Interviewer: What surface does this antibody Fv cover on its target, a RelE/ParE family toxin from a type II toxin-antitoxin system of Polynucleobacter?

The target sequence, possibly a single domain, is: MISKKLILLDFANRDADKIIKDTVCDYGLAASLKLIDELEKSLRRIGRYPKLGSLRIGQEISFDNLRSYALKKAPYIIFYLEHEEYIGVIRILHQKQDIPFWLENLG

The starting design is: VH: QVQLVQSGAEVKKPGASVKVSCETSGYTFTSHLISWVRQAPGHGLEWMGWIKPSSGYTNYAQKLQGRVTMTTDTSTSTAYMELRSLRSDDTAVYYCARGRDGSVSLAYWGQGTLVTVSS VL: DIQMTQSPSSVSASVGDRVTITCRASQGIKSDLAWFQHKPGKAPKLLIYAASSLQSGVPSRFSGSGSGTDFTLTISSLQPEDFATYYCQQYWSPSFTFGQGTRLEIK

Computed backbone of the complex, before any changes:
């Protein structure tokens, strides 16, 4: 089975950069490298199995086809949409953030 | 049996470039950063930068920014460091190093490569 | 960049002496500090990582302590083979930095 191409959109890239930067500031380089590895692993898995992410949050906020994938070793959730030719990651948010608010601020 | 084996000594003129190789074995090449460290005669150890082989992402020492490029070739498990616009004070022994498993503390070192810059 | 300042710059001691070398970071690095031994013509050798953890194969006469900004390397009973230059190095920040070194001379 071939992985579908996965693209981090503008807001998701900014989310990842902030998460990495905050982790370095609070916990140092070694912790941020472990987090980066966990993110990369999760993104590869989404690319291989796009339907693994739950539709539940999308249904709760009336965001059609929105899937969510929670990281196993960090309190972050990847939000993405599966398109015909690619997967678009739209946000990466902490599980305690106001998720409906941050998903409403997409351009 | 992690091993890092570096290319041989080089003699260069000011203004030239040098590219030092670091061939690794005994572990999964993309699982750890590769750092480059140098020591000029009569001076202490100086960290030059590191590269994350899985992504190609690099971080360089501020004083070397713009003159150094670090790359990898995952098919040969080899890291490279290129230093351009060489000056006589770039004369040093250059080392590659890899961190401990699960860490970035530099436990494994190449044998060193002497680069001499003279007219 | 985080500056690492070692003290003293050199020390002369006899076999059997207890030798202490200190390292101060310009900002907090928690315990992300390593100590290296470096002899002419050889690659640096990792002695201590995580401020106080002894690297495999290193004699137990070497010990490290400290956290935050102030760190110490101790050699409890100096041996003739301990003649070398010693460096501390922080790896908390993405930009690693070494101390200037402490040269240990045997009387």
């Amino acid at each position: 089975m071939i992985s579908k191409k996965l693209i981090l959109l503008d807001f998701a890239n900014r989310d990842a950069d902030k998460i990495i930067k905050d982790t370095v500031c609070d916990y140092g380089l070694a912790a941020s490298l472990k987090l980066i590895d966990e993110l990369e692993k999760s993104l590869r898995r989404i690319g291989r199995y796009p339907k693994l992410g739950s539709l539940r949050i999308g249904q709760e906020i009336s965001f059609d086809n929105l899937r969510s994938y929670a990281l196993k070793k960090a309190p972050y959730i990847i939000f993405y949409l599966e398109h015909e030719e690619y997967i678009g990651v739209i946000r990466i948010l902490h599980q305690k953030q106001d998720i409906p608010f941050w998903l409403e601020n997409l351009g | 049996q992690v091993q890092l084996v570096q290319s041989g000594a080089e003699v260069k003129k000011p203004g030239a470039s040098v590219k030092v190789s670091c061939e690794t074995s005994g572990y999964t090449f993309t699982s750890h950063l590769i750092s480059w460290v140098r020591q000029a005669p009569g001076h202490g150890l100086e960290w030059m930068g590191w590269i994350k082989p899985s992504s190609g992402y690099t971080n360089y020492a501020q004083k070397l920014q713009g003159r150094v490029t670090m790359t990898t070739d995952t098919s040969t498990s080899t890291a490279y460091m290129e230093l351009r616009s060489l000056r006589s004070d770039d004369t040093a022994v250059y080392y590659c190093a890899r961190g401990r498993d699960g860490s970035v503390s530099l436990a494994y070192w190449g044998q060193g490569t002497l680069v001499t810059v003279s007219s | 960049d985080i500056q690492m300042t070692q003290s003293p710059s050199s020390v002369s001691a006899s076999v059997g002496d207890r030798v202490t070398i200190t390292c101060r970071a310009s900002q907090g690095i928690k315990s992300d500090l390593a100590w290296f031994q470096h002899k002419p013509g050889k690659a640096p050798k990792l002695l201590i990582y995580a401020a106080s953890s002894l690297q495999s194969g290193v004699p137990s006469r070497f010990s490290g302590s400290g956290s935050g900004t102030d760190f110490t390397l101790t050699i409890s009973s100096l041996q003739p083979e301990d003649f070398a230059t010693y460096y501390c190095q922080q790896y908390w920040s993405p930009s690693f930095t070494f101390g200037q070194g402490t040269r240990l001379e045997i009387k």

Designer: It covers two helical stretches and the turn between them, where exposed leucines lie among acidic residues. Every structure and outcome we discuss is computed, not measured. HC and LC denote the antibody's heavy and light chains, each numbered sequentially.

In the starting model, HC W50, LC P94 and LC F96 gather around target L29, while HC L33 and HC K52 rest against target L33. HC K52 also forms a salt bridge with target D37, and LC W92 lies along the turn.

Interviewer: Is the candidate with LC S93->L, in CDR-L3, predicted to bind more tightly than the start?

Designer: No, less tightly. The serine only grazes target L29, and with leucine the complex cannot be modelled reliably. A hydrophobic neighbour might seem to invite leucine, but there may be too little room.

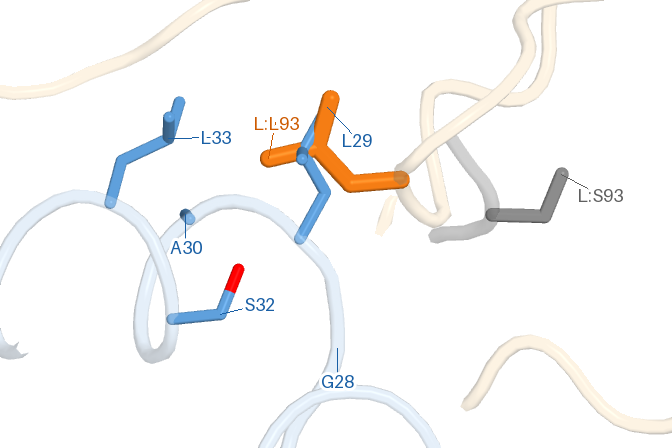
LC S93->L is overlaid on the earlier pose near target G28, L29 and A30, with the old side chain gray, the new one orange and target residues blue. Here and below, any dashes link polar atoms that lie close in one sampled model; a bond that most other predictions lack is treated as absent in the text.

Interviewer: Should HC V104->F, in CDR-H3, make the binder stick better?

Designer: No, it makes predicted binding much worse. Valine just reaches target L29 and L33, and the phenylalanine candidate has no dependable placement. A broad, rigid ring probably fits poorly against these leucines.

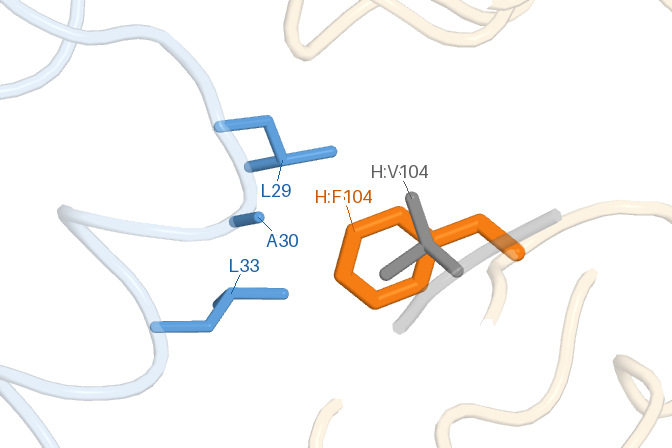
HC V104->F is shown with target L29, A30 and L33.

Interviewer: Is LC W92->H, in CDR-L3, predicted to bind more strongly?

Designer: No, it appears far weaker. Tryptophan covers target D26, Y27 and G28, and its backbone hydrogen-bonds to the backbone of target L29. With histidine, the binding arrangement becomes uncertain. Histidine could make the same backbone bond, so I suspect the large ring is what holds this segment against the turn.

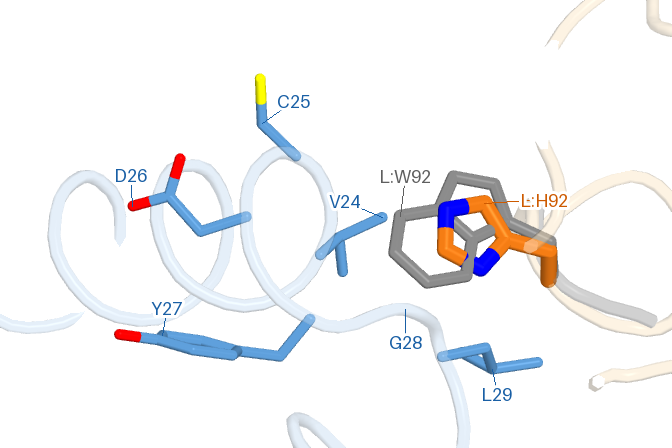
LC W92->H is shown with target D26, Y27, G28 and L29.

Interviewer: Does LC K30->F, in CDR-L1, give a tighter modelled complex?

Designer: No, a much looser one. Lysine donates a hydrogen bond to the backbone of target D26. A phenylalanine side chain cannot do that and may be ill suited to this acidic edge. No convincing pose emerges.

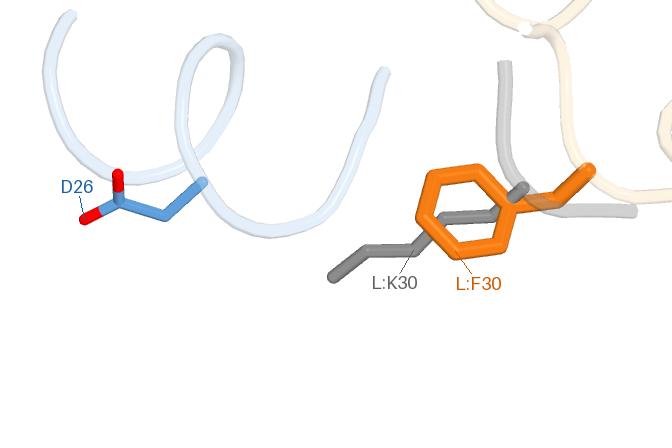
LC K30->F is shown with target D26.

Interviewer: Would you expect HC L33->R, in CDR-H1, to help it stick?

Designer: No, predicted binding falls sharply. The antibody's leucine nestles against target L33, whereas arginine leaves the docking unresolved. Burying a charge against a hydrophobic side chain is likely to be costly.

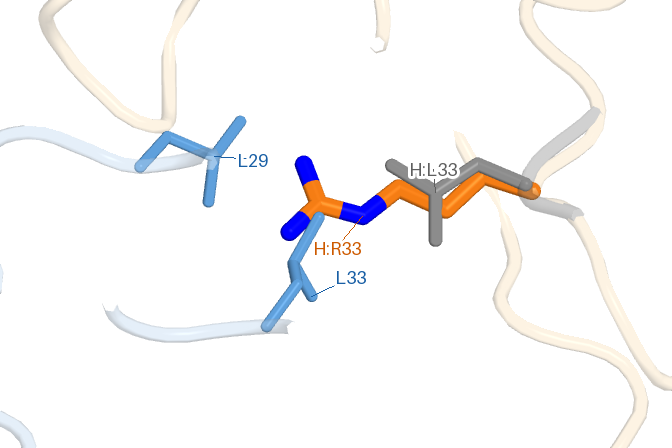
HC L33->R is overlaid on the earlier pose beside target L29 and L33.

Interviewer: Is HC S55->N in CDR-H2, together with LC P94->F in CDR-L3, predicted to strengthen binding?

Designer: Yes, the pair appears to bind more strongly and becomes the running best. The serine hardly reaches target E40, but the longer asparagine hydrogen-bonds to it. Proline contacts target V24 and L29, and phenylalanine keeps those while extending to target I20 and K21. Both changes make chemical sense, though this candidate cannot separate their contributions.

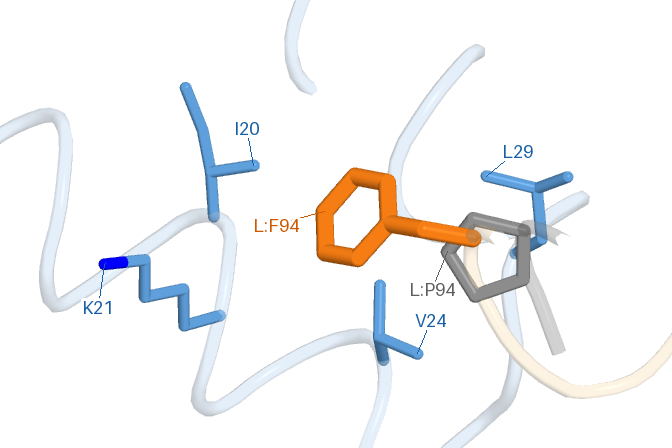
LC P94->F is shown with target I20, K21, V24 and L29.

Interviewer: Is LC Y91->L, in CDR-L3, expected to bind more tightly than that running best?

Designer: No, far less tightly. The tyrosine only brushes target L29, yet with leucine the model finds no trustworthy fit. Such slight contact doesn't explain the loss, although a ring here might support the neighbouring loops.

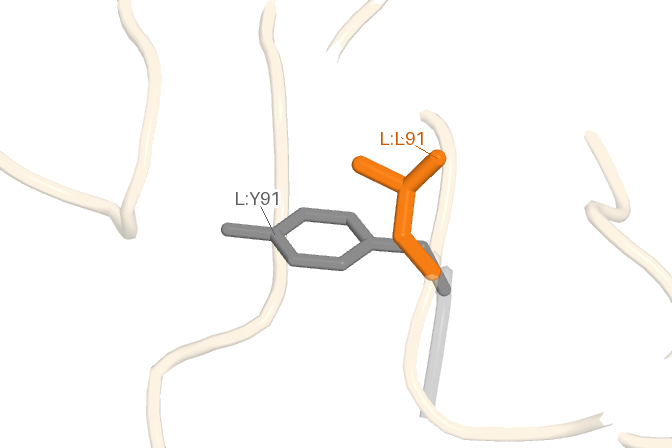
LC Y91->L is shown with no target residue near enough to draw.

Interviewer: And does LC Y91->H improve the predicted grip?

Designer: No, it makes it worse. Histidine skims target L29 just as tyrosine does, but elsewhere LC K30 loses its hydrogen bond to the target D26 backbone. That may contribute in this candidate, and we keep the tyrosine.

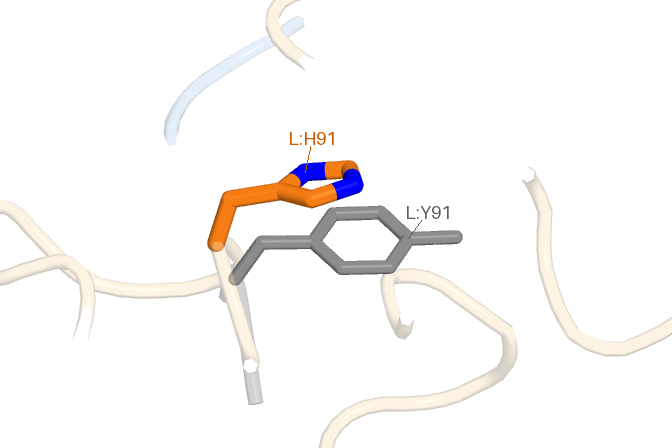
LC Y91->H is shown with no target residue within drawing range.

Interviewer: Is HC S54->Y in CDR-H2, combined with LC S93->L, predicted to bind more strongly?

Designer: No, it appears much weaker. HC S54 lightly touches target D37, and LC S93 lightly touches target V24 and L29. With both enlarged, the antibody has no clear position on the target. Crowding is plausible, but the leucine already fares poorly alone, so I can't single out the tyrosine.

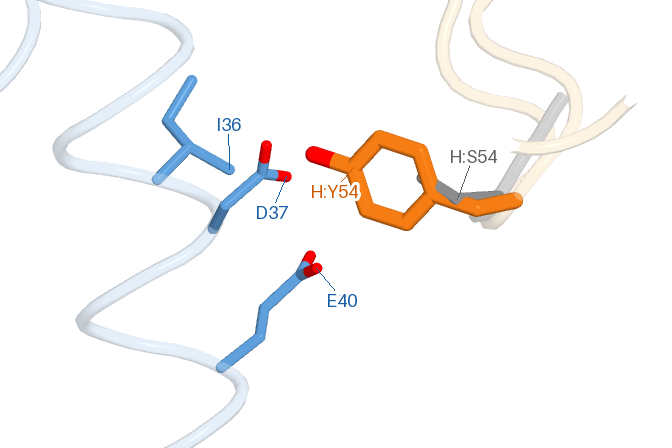
HC S54->Y is overlaid on the earlier pose near target I36, D37 and E40.

Interviewer: Does HC L33->F tighten binding in the model?

Designer: No, it loosens it greatly. Leucine's snug contact with target L33 gives way to an unreliable pose. Phenylalanine is hydrophobic too, which suggests that size and shape also matter here.

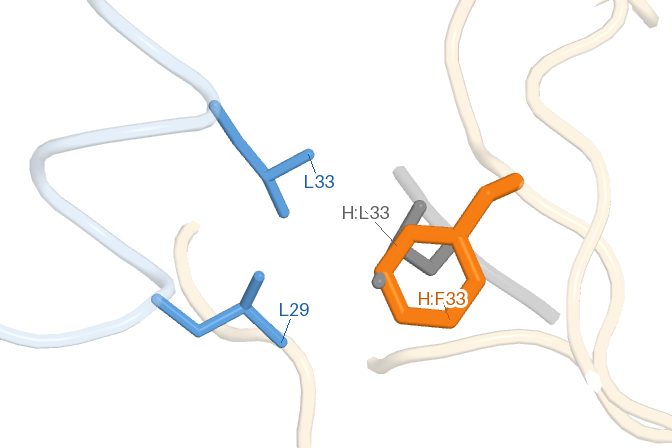
HC L33->F is shown with target L29 and L33.

Interviewer: Should HC V104->L help the binder stick?

Designer: Yes, it improves predicted binding, and this becomes the running best. Where valine only skirts target L29 and L33, leucine settles against both and against target A30. One extra carbon seems to close a gap, with a flexibility that phenylalanine's ring lacks.

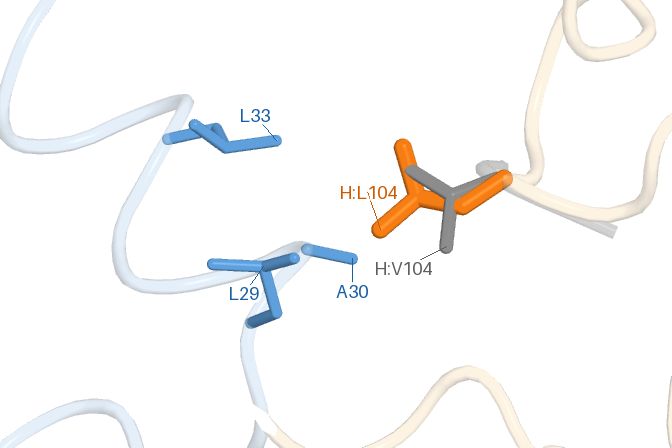
HC V104->L is shown with target L29, A30 and L33.

Interviewer: From there, is HC L104->F predicted to be stronger?

Designer: No, it appears far weaker. Leucine's fit against target L29, A30 and L33 is replaced by a complex that cannot be placed with confidence. Phenylalanine has now lost on two backgrounds, supporting the idea that this space has a size limit.

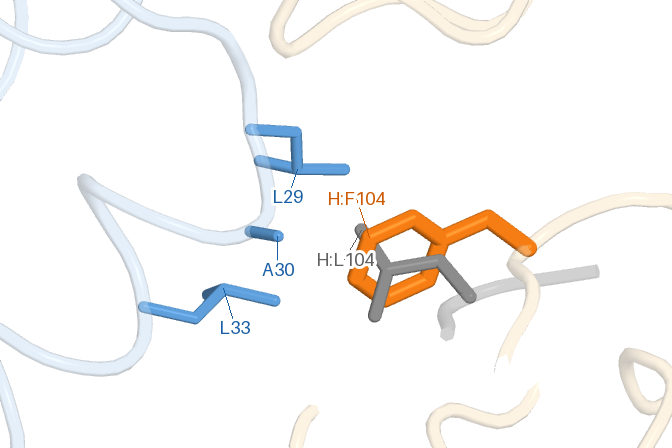
HC L104->F is shown with target L29, A30 and L33.

Interviewer: Is HC Y57->E, in CDR-H2, expected to bind more tightly?

Designer: No, much less tightly. In the running best, this tyrosine leans on target I36. With glutamate, no well-defined complex forms in the model. It removes a ring from a hydrophobic contact and adds negative charge near a helix carrying target D37 and E40, and either could hurt.

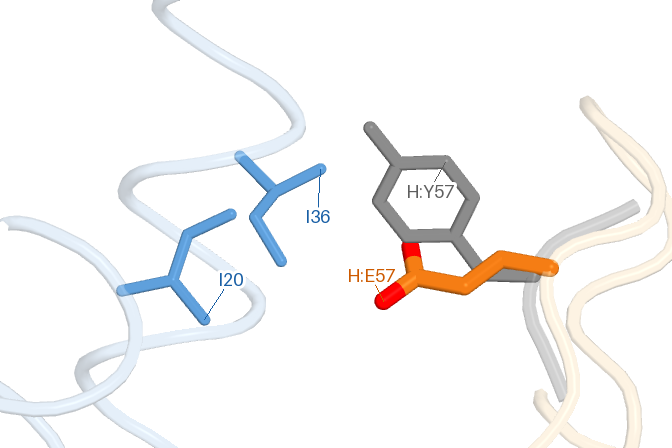
HC Y57->E is overlaid on the earlier pose with target I20 and I36.

Interviewer: Would you expect LC S93->R to make it stick better?

Designer: No, predicted binding gets far worse. Serine sits at the fringe of target V24 and L29, and arginine leaves the pose in doubt. Since both a charged and a hydrophobic replacement lose here, bulk is the likeliest shared problem.

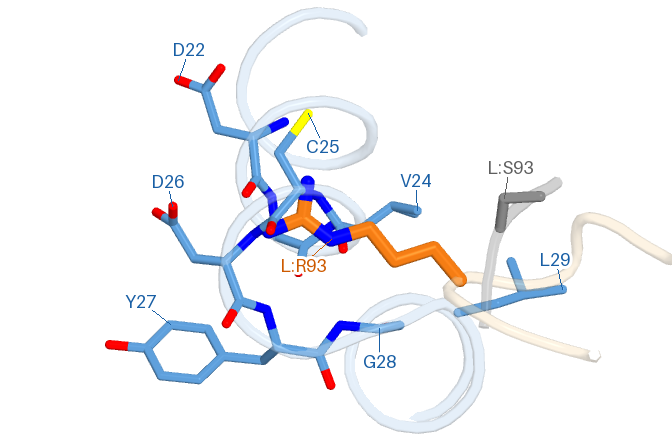
LC S93->R is overlaid on the earlier pose near target V24, D26, Y27 and L29.

Interviewer: Is HC L33->T predicted to bind more strongly?

Designer: No, it appears much weaker. Leucine presses against target L33, while the shorter, more polar threonine scarcely reaches it. Taken with arginine and phenylalanine, that points to a need for a medium-sized hydrophobic side chain.

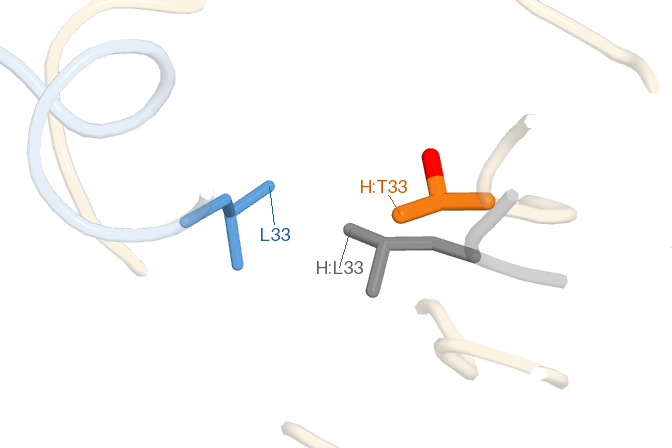
HC L33->T is shown with target L33.

Interviewer: On the present running best, does LC Y91->H give tighter predicted binding?

Designer: Yes, tighter, and it is carried forward. Both rings make only glancing contact with target L29, so the contacts don't explain the gain. The same change loses before HC L104 is in place, so its effect may depend on the surroundings, or may reflect variability in the predictions.

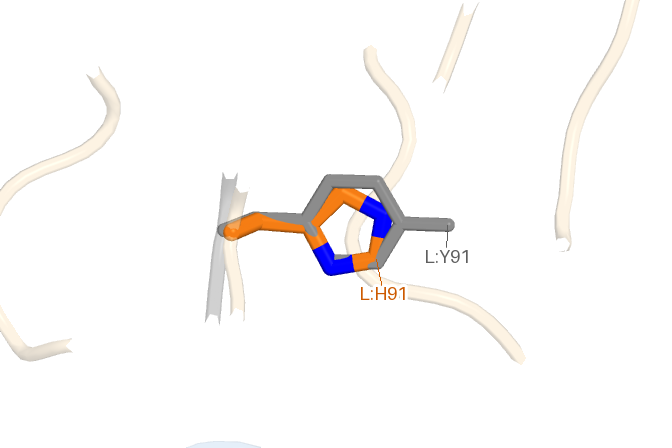
LC Y91->H is shown without target residues, as none lies close enough.

Interviewer: Should LC F94->L improve sticking?

Designer: No, it worsens predicted binding. Phenylalanine spans target I20, K21, V24 and L29, whereas leucine retains only V24. This isolates position 94 and suggests that the ring's reach matters, though it leaves the contribution of HC N55 unknown.

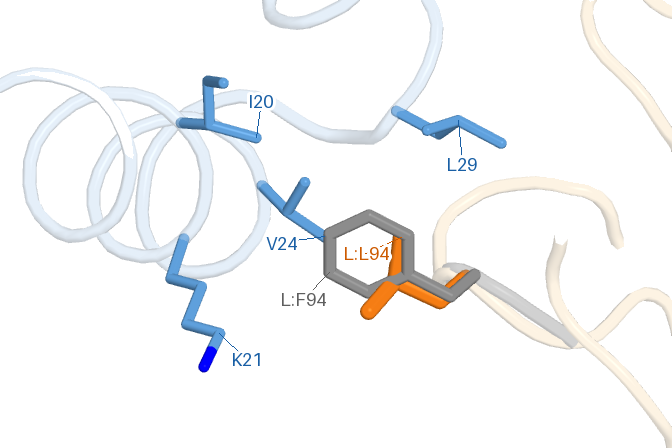
LC F94->L is shown with target I20, K21, V24 and L29.

Interviewer: Which design comes out best overall?

Designer: The one carrying HC S55->N, HC V104->L, LC Y91->H and LC P94->F. It is predicted to bind far better than the start, with a confidently modelled interface.

Its sequence is: VH: QVQLVQSGAEVKKPGASVKVSCETSGYTFTSHLISWVRQAPGHGLEWMGWIKPSNGYTNYAQKLQGRVTMTTDTSTSTAYMELRSLRSDDTAVYYCARGRDGSLSLAYWGQGTLVTVSS VL: DIQMTQSPSSVSASVGDRVTITCRASQGIKSDLAWFQHKPGKAPKLLIYAASSLQSGVPSRFSGSGSGTDFTLTISSLQPEDFATYYCQQHWSFSFTFGQGTRLEIK

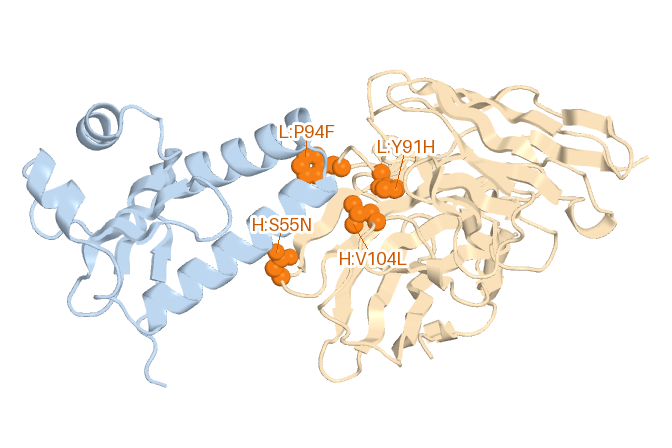
The final complex shows the target in pale blue, the binder in pale orange and the side chains that differ from the start as orange spheres.

Interviewer: So what does this target want from a binder?

Designer: The predictions favor closely fitted hydrophobic cover for target L29 and L33. That means leucines at HC 33 and HC 104, with HC W50 and LC F96 against target L29. They favor large aromatics where there is surface to span: LC W92 along the turn, its backbone bonded to target L29, and LC F94 reaching target I20, K21 and V24.

On the acidic side, the best model pairs HC K52 with target D37 and HC N55 with target E40, though neither is tested alone. The predictions also favor keeping HC Y57 and LC K30, even though the final model shows neither the former's packing nor the latter's hydrogen bond. Histidine at LC 91 is favored only on the background containing HC L104.

They argue against phenylalanine at HC 33, HC 104 or LC 30, arginine or threonine at HC 33, and glutamate at HC 57. They also disfavor leucine at LC 91, smaller side chains at LC 92 or LC 94, and bulky replacements for LC S93.